Q: What is the target, and where does the binder sit?

A: The target is the pyrophosphatase PpaX from Bacillales. The site is a patch of helices and loops that mixes hydrophobic and charged side chains, and an 87-residue minibinder lays two helices against it. All structures and changes in binding described here come from computation, not measurement.

Q: Here is the target sequence: MSTIQAVLFDFDGTLADTLPLSFKAFRAVFLKYEGKTLTDAEIVQTFGPTEEEIITKYLSNPAHVDEAVEYYYEVFEKDFQKHVQVSESIQNLISKLWDLQIPMVIITGKSRRCLDICLRNLELDVFFAATITGDEVERSKPDPEGIFKAVQLLSLSTSDVVFVGDSDADIAAGKSAQVFTIGAHWFDTVQNAQFGVEPDDIYTRPDQLIALVIGKGN

And here is the starting binder: MLSEEEIEELLKAFRKEFRRVLLAVKEEDPEVNQEDLIFAIQKTYREIFQKILTEDKTPEEYLELIKEVAPILKEEILEESARKRAQ

In silico complex, binder last:
Amino acid sequence: MSTIQAVLFDFDGTLADTLPLSFKAFRAVFLKYEGKTLTDAEIVQTFGPTEEEIITKYLSNPAHVDEAVEYYYEVFEKDFQKHVQVSESIQNLISKLWDLQIPMVIITGKSRRCLDICLRNLELDVFFAATITGDEVERSKPDPEGIFKAVQLLSLSTSDVVFVGDSDADIAAGKSAQVFTIGAHWFDTVQNAQFGVEPDDIYTRPDQLIALVIGKGN
Amino acid sequence: MLSEEEIEELLKAFRKEFRRVLLAVKEEDPEVNQEDLIFAIQKTYREIFQKILTEDKTPEEYLELIKEVAPILKEEILEESARKRAQ
């Protein structure tokens, strides 16, 4: 690994955990528009597409989709601060990389609208040179498309960056792109106890990433 | 010389002011290039940070500096964005 010139991040499970809020918002939508109270497991089975695509696919009456999408985001944003926080260690990581002039890019399965709500409410929007969202790629992770778009946008090569994610899809995307890929196990509620695709390293504390960046000539 | 705590509080205030610049620029010019916007903000942040490390001003003097710089930075970013689109 040469000098690290940028850091690419997944968002959920890596920088913040929005899953409980997403469950609340989806549950509210399906109760109001389908009369159904879904379990967390049932909601997870819809995942893969963006939030808007999920609503489009699973609502019985297409005429309600636009209204349901608006209701999703109303619920999601109304209680955002109660459900989603950025830990002090993640705030320190982001601030330190910013101070070192290391561009940071988010590569996420979330839609543009959802990510914008998250970053504005977390006051993180100033830190990221770019964000690449689920509705802005043709092929989602584990496909490396988003990573290649980030590298191209920064005018860098895959050997100049590191990708950090918490899921098998993240690790597979990073390895497919031939980018140095770090598995992030720094939230108490990690979804994968072991990675099905082996990352180049596994970090349990965000300050390990700061140390890597500094140690590579930054 | 400022203490580490004073520096941290100043850097928090600077990031808050620069976030206001980012939001104002995006509101006035939704087509601004995000990478260029962030680069300009970081460059100015670094210049002020170097002043904190090398000069002997009070925290209040640095807070006044950032409040003077922020609107100038905003106008410079908007002007550069408009210039790039005209090419």

What happens with Q34F and Q42F together, in the binder's second helix?

A: Computed binding goes down, so the start is kept. The binder's Q34 and Q42 hydrogen-bond to the target backbone at F128 and W98, respectively. Phenylalanine side chains cannot make those bonds, which may explain the decline, but the mutant has no reliable predicted pose and neither swap can be blamed alone.

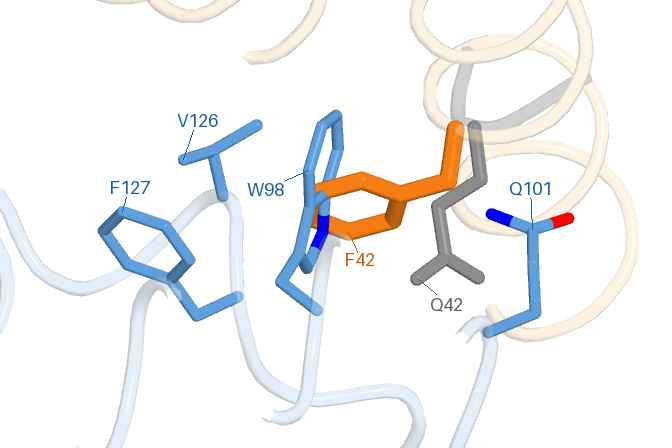
Q42F, overlaid on the earlier design's pose, with the old side chain gray, the new one orange and target W98, Q101, V126 and F127 blue. Dashes in these pictures mark polar contacts in a single prediction; some don't hold up in repeat predictions, and the text doesn't count them.

Q: What about E35V, in the same helix?

A: This mutant is superior by the score and becomes the best design so far. E35 rests against target L153, while valine only grazes L153 and A129, and binder F39 gains contact with target P103. Removing a charge from beside hydrophobic residues may help the helix settle.

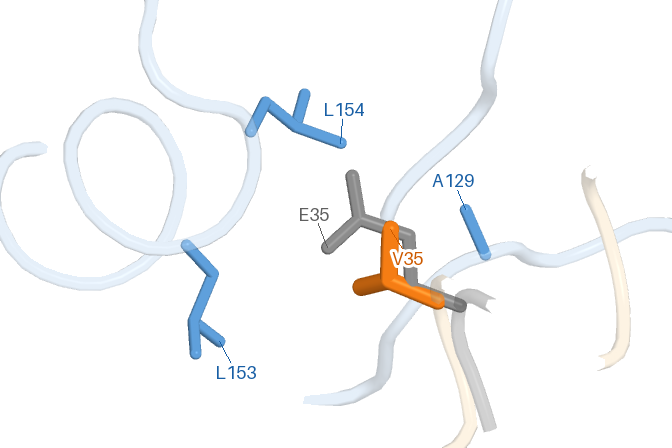
E35V beside target A129, L153 and L154.

Q: And R46Q, farther along that helix?

A: The modelled interaction gets stronger, and the swap is kept. Glutamine lies against target Q101 as arginine does, but adds a hydrogen bond to the backbone of target D99. Binder Q42 also gains contact with Q101. The shorter amide seems better matched to this polar edge.

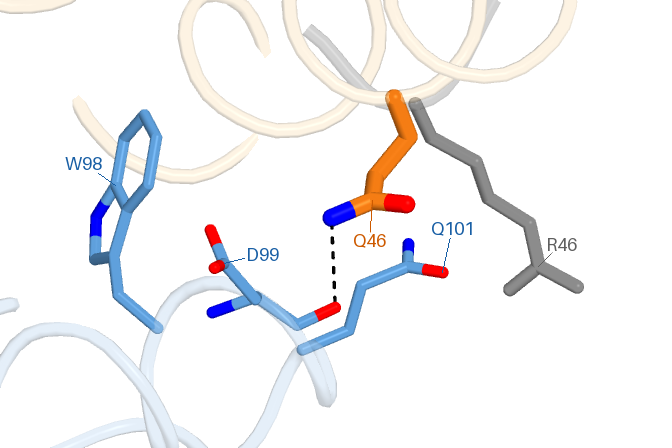
R46Q with target W98, D99 and Q101.

Q: How does R19K, in the first helix, fare?

A: It is heavily disfavored by the calculation, so R19 stays. Arginine touches target E123, D125 and V126 and forms a salt bridge with D125, whereas lysine retains only V126. Binder Q42 and Q46 lose their hydrogen bonds to the target backbone too. Positive charge alone appears insufficient without arginine's reach and broad guanidinium group.

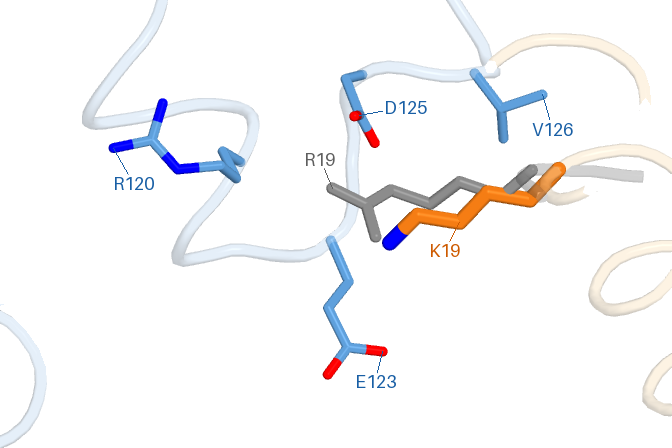
R19K near target R120, E123, D125 and V126.

Q: What if L22F in the first helix is paired with Q34M?

A: The mutant is expected to be a weaker binder, and both swaps are dropped. Phenylalanine keeps leucine's contact with target V126 and adds D125. Methionine gives up the hydrogen bond to the target's F128 backbone and merely brushes F128 and A129. That lost bond is a plausible cause, though the two effects cannot be separated.

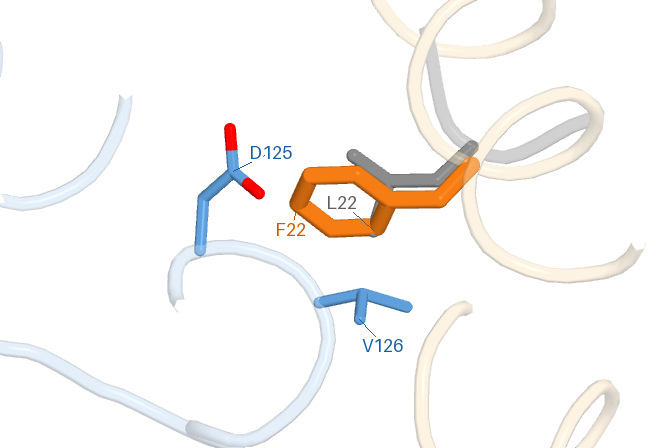
L22F next to target D125 and V126.

Q: What does I38Y do, in the second helix?

A: Computed binding goes up sharply, making this the best design so far. Isoleucine meets target V126, F128 and A129. Tyrosine leaves V126 but spans W98, P103, F127, F128 and A129, so its large ring probably fills this hydrophobic patch more completely. Meanwhile, binder F49 takes over from Y45 in leaning against target D99.

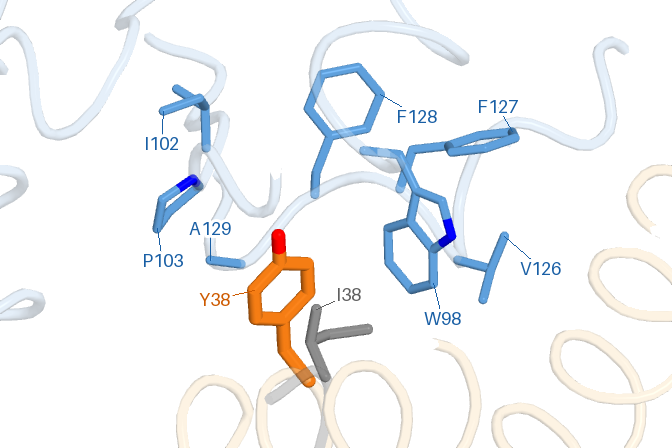
I38Y among target W98, I102, P103, V126, F127, F128 and A129.

Q: And R19L combined with Y38I?

A: That pair is far inferior by the score and is discarded. Leucine just skims target V126, losing arginine's salt bridge to D125 and hydrogen bond to the R120 backbone. Isoleucine no longer reaches target P103 or F127, and binder F49 leaves target D99. Undoing the tyrosine likely costs a good deal, and losing arginine may add to it.

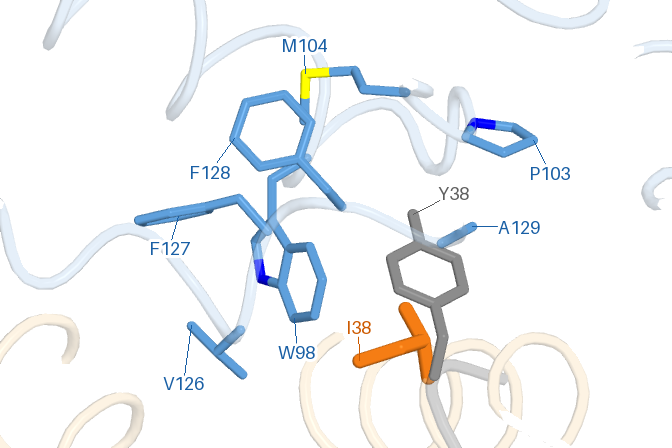
Y38I with target W98, P103, M104 and V126 through A129.

Q: What comes of Q42L on its own?

A: The modelled interaction gets weaker, so glutamine remains. Leucine still sits against target W98 and Q101 but cannot hydrogen-bond to the W98 backbone. With those neighbors preserved, the missing bond is the likely reason.

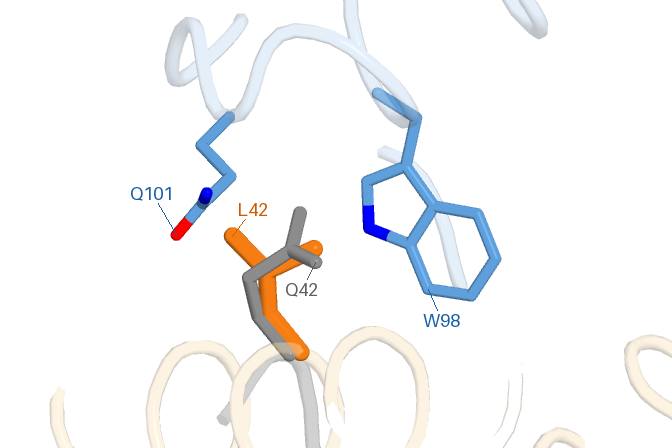
Q42L beside target W98 and Q101.

Q: How about F49K, later in the second helix?

A: Computed binding is essentially unchanged, and the swap is not adopted. Phenylalanine's contact with target D99 gives way to a salt bridge with the same residue. The cost of drawing both charges away from water may offset their attraction.

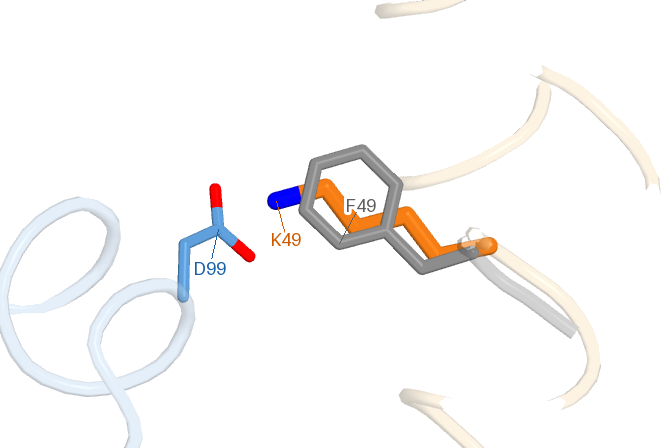
F49K near target D99.

Q: What is the result of Q46F?

A: The two designs are about level by the score, so Q46 stays. The ring keeps contact with target Q101 but loses the bond to the D99 backbone, while binder Q42 gains a hydrogen bond to Q101. One bond may compensate for the other.

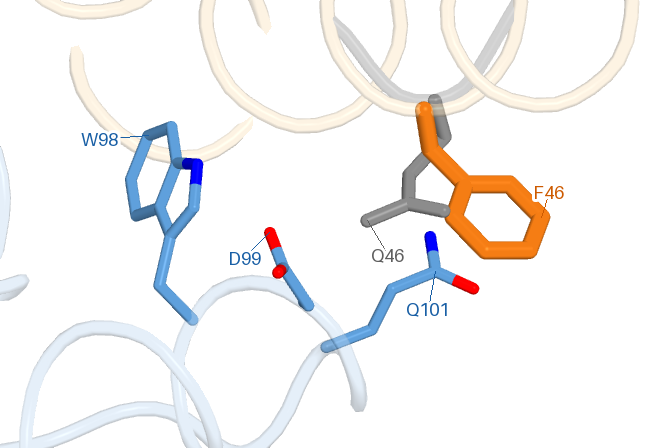
Q46F with target W98, D99 and Q101.

Q: And R19V?

A: The calculation disfavors it, and arginine is retained. Valine touches only target V126, with no link to R120, E123 or D125. Binder I41 and F49 also lose contact with target W98 and D99, respectively. A short nonpolar side chain apparently cannot replace arginine's polar network.

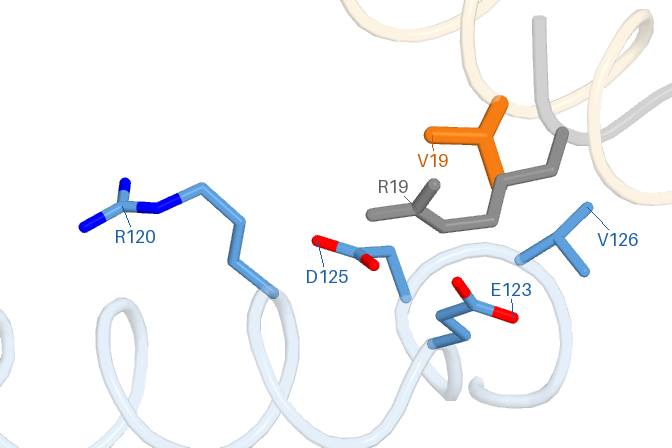
R19V near target R120, E123, D125 and V126.

Q: What about E4D, near the beginning of the first helix?

A: The modelled interaction holds steady, and E4 is left in place. Neither acid makes lasting contact with the target, so shortening this side chain presumably matters little to the interface.

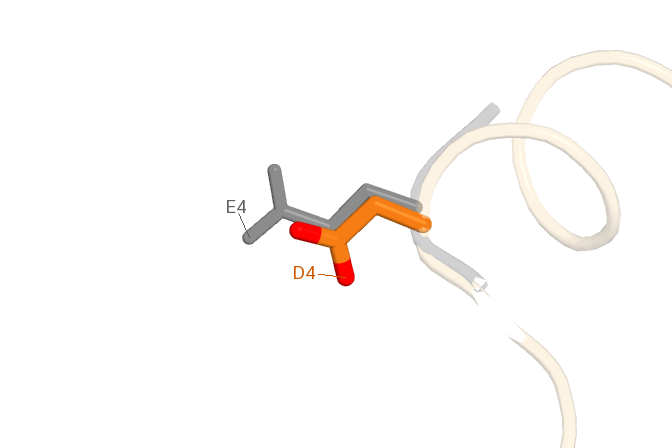
E4D, with no target residue close enough to draw.

Q: How does Y45R, in the second helix, compare?

A: Expected binding is about the same, so the swap is not carried forward. Tyrosine lies on target W98 and hydrogen-bonds to D99, while arginine touches W98, D99 and Q101 and bonds to the D99 backbone. Binder F14 and R15 gain contact with W98, and Q42 adds a backbone hydrogen bond to Q101. However, binder Y38 and I41 lose W98, and Y38 also loses target F127. The gains and losses seem to cancel.

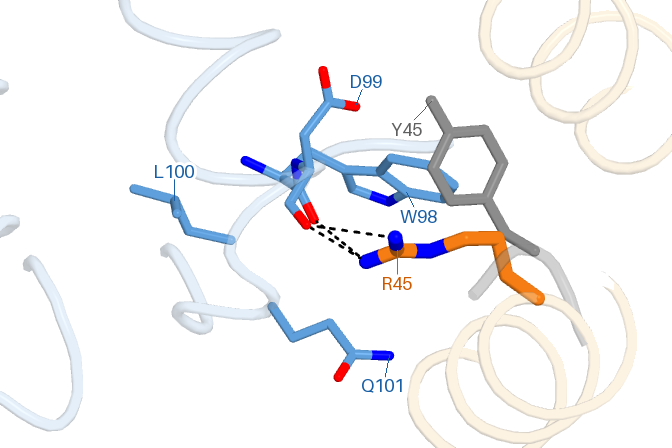
Y45R alongside target W98, D99, L100 and Q101.

Q: What happens with Y38E?

A: Computed binding goes down steeply, and tyrosine stays. The mutant cannot be placed on the target with confidence, so its contacts are unknown. Replacing a ring that spans target W98, P103 and F127 through A129 with a charged group probably suits that hydrophobic surface poorly.

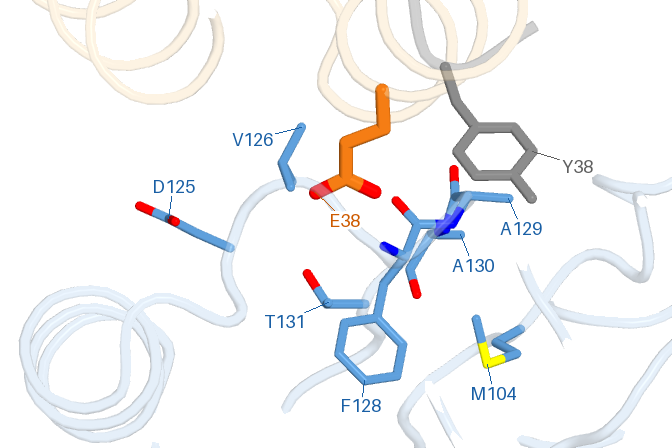
Y38E with target M104, D125, V126 and F128 through T131.

Q: And R15V together with F18L, both in the first helix?

A: The pair is favored by the calculation and gives the best design so far. Valine keeps arginine's contact with target F127 but drops its salt bridge to D99, which binder F49 also stops touching. Position 18 only grazes target V126 either way. These contacts do not explain the gain, and neither swap can take the credit alone.

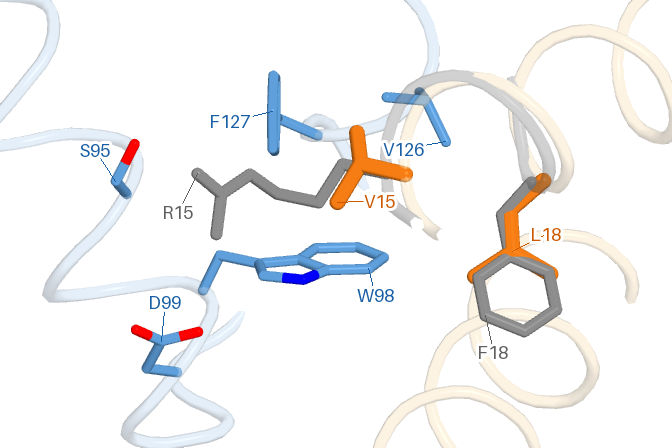
R15V and F18L near target S95, W98, D99, V126 and F127.

Q: What does L18V do?

A: It yields a weaker predicted binder, so leucine is kept. Both side chains make only glancing contact with target V126, leaving the difference unexplained at the interface. Valine's smaller size or lower helix propensity might unsettle the binder itself.

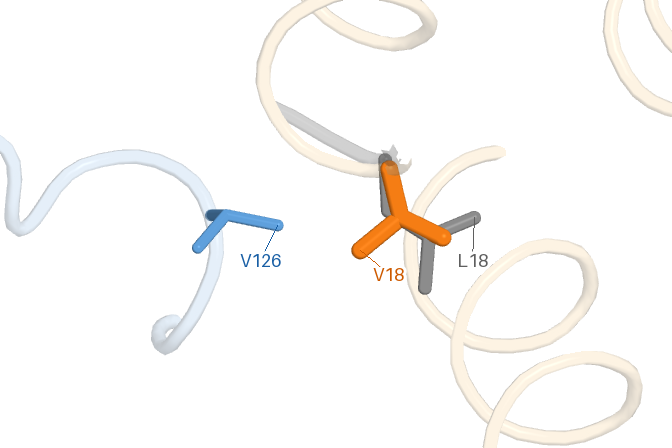
L18V beside target V126.

Q: Which design is best overall?

A: It is the one carrying R15V, F18L, E35V, I38Y and R46Q, which is far superior to the start by the score and has a confidently predicted interface.

Its sequence is: MLSEEEIEELLKAFVKELRRVLLAVKEEDPEVNQVDLYFAIQKTYQEIFQKILTEDKTPEEYLELIKEVAPILKEEILEESARKRAQ

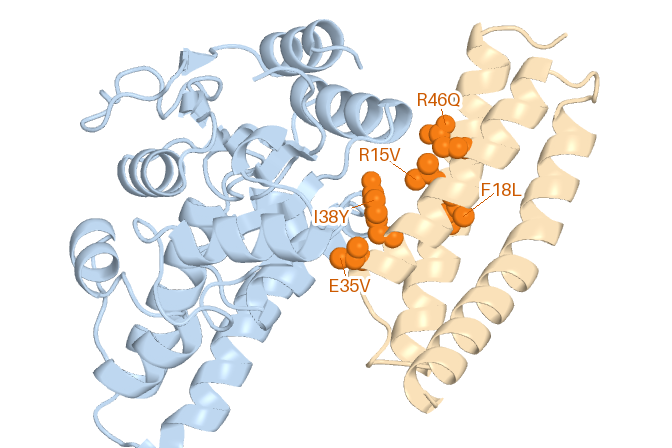
The whole final complex, with the target pale blue, the binder pale orange and side chains that differ from the start as orange spheres.

Q: What does this target want from a binder?

A: The predictions favor a hydrophobic center flanked by well-placed polar groups. On the binder, that means tyrosine at 38, covering target W98, P103 and F127 through A129, and arginine at 19, engaging target D125 and the R120 backbone. Glutamines at 34 and 42 supply hydrogen bonds to the target backbone, while binder V15, L22, F39 and I41 add nonpolar contact.

Valine is preferred to glutamate at binder position 35, leucine to valine at 18, and glutamine to arginine at 46. There is some freedom around target D99, where binder R45, F46 or K49 makes little computed difference. The predictions argue against a smaller or acidic residue at 38, against replacing R19 even with lysine, and against trading the glutamines at 34 and 42 for hydrophobic side chains.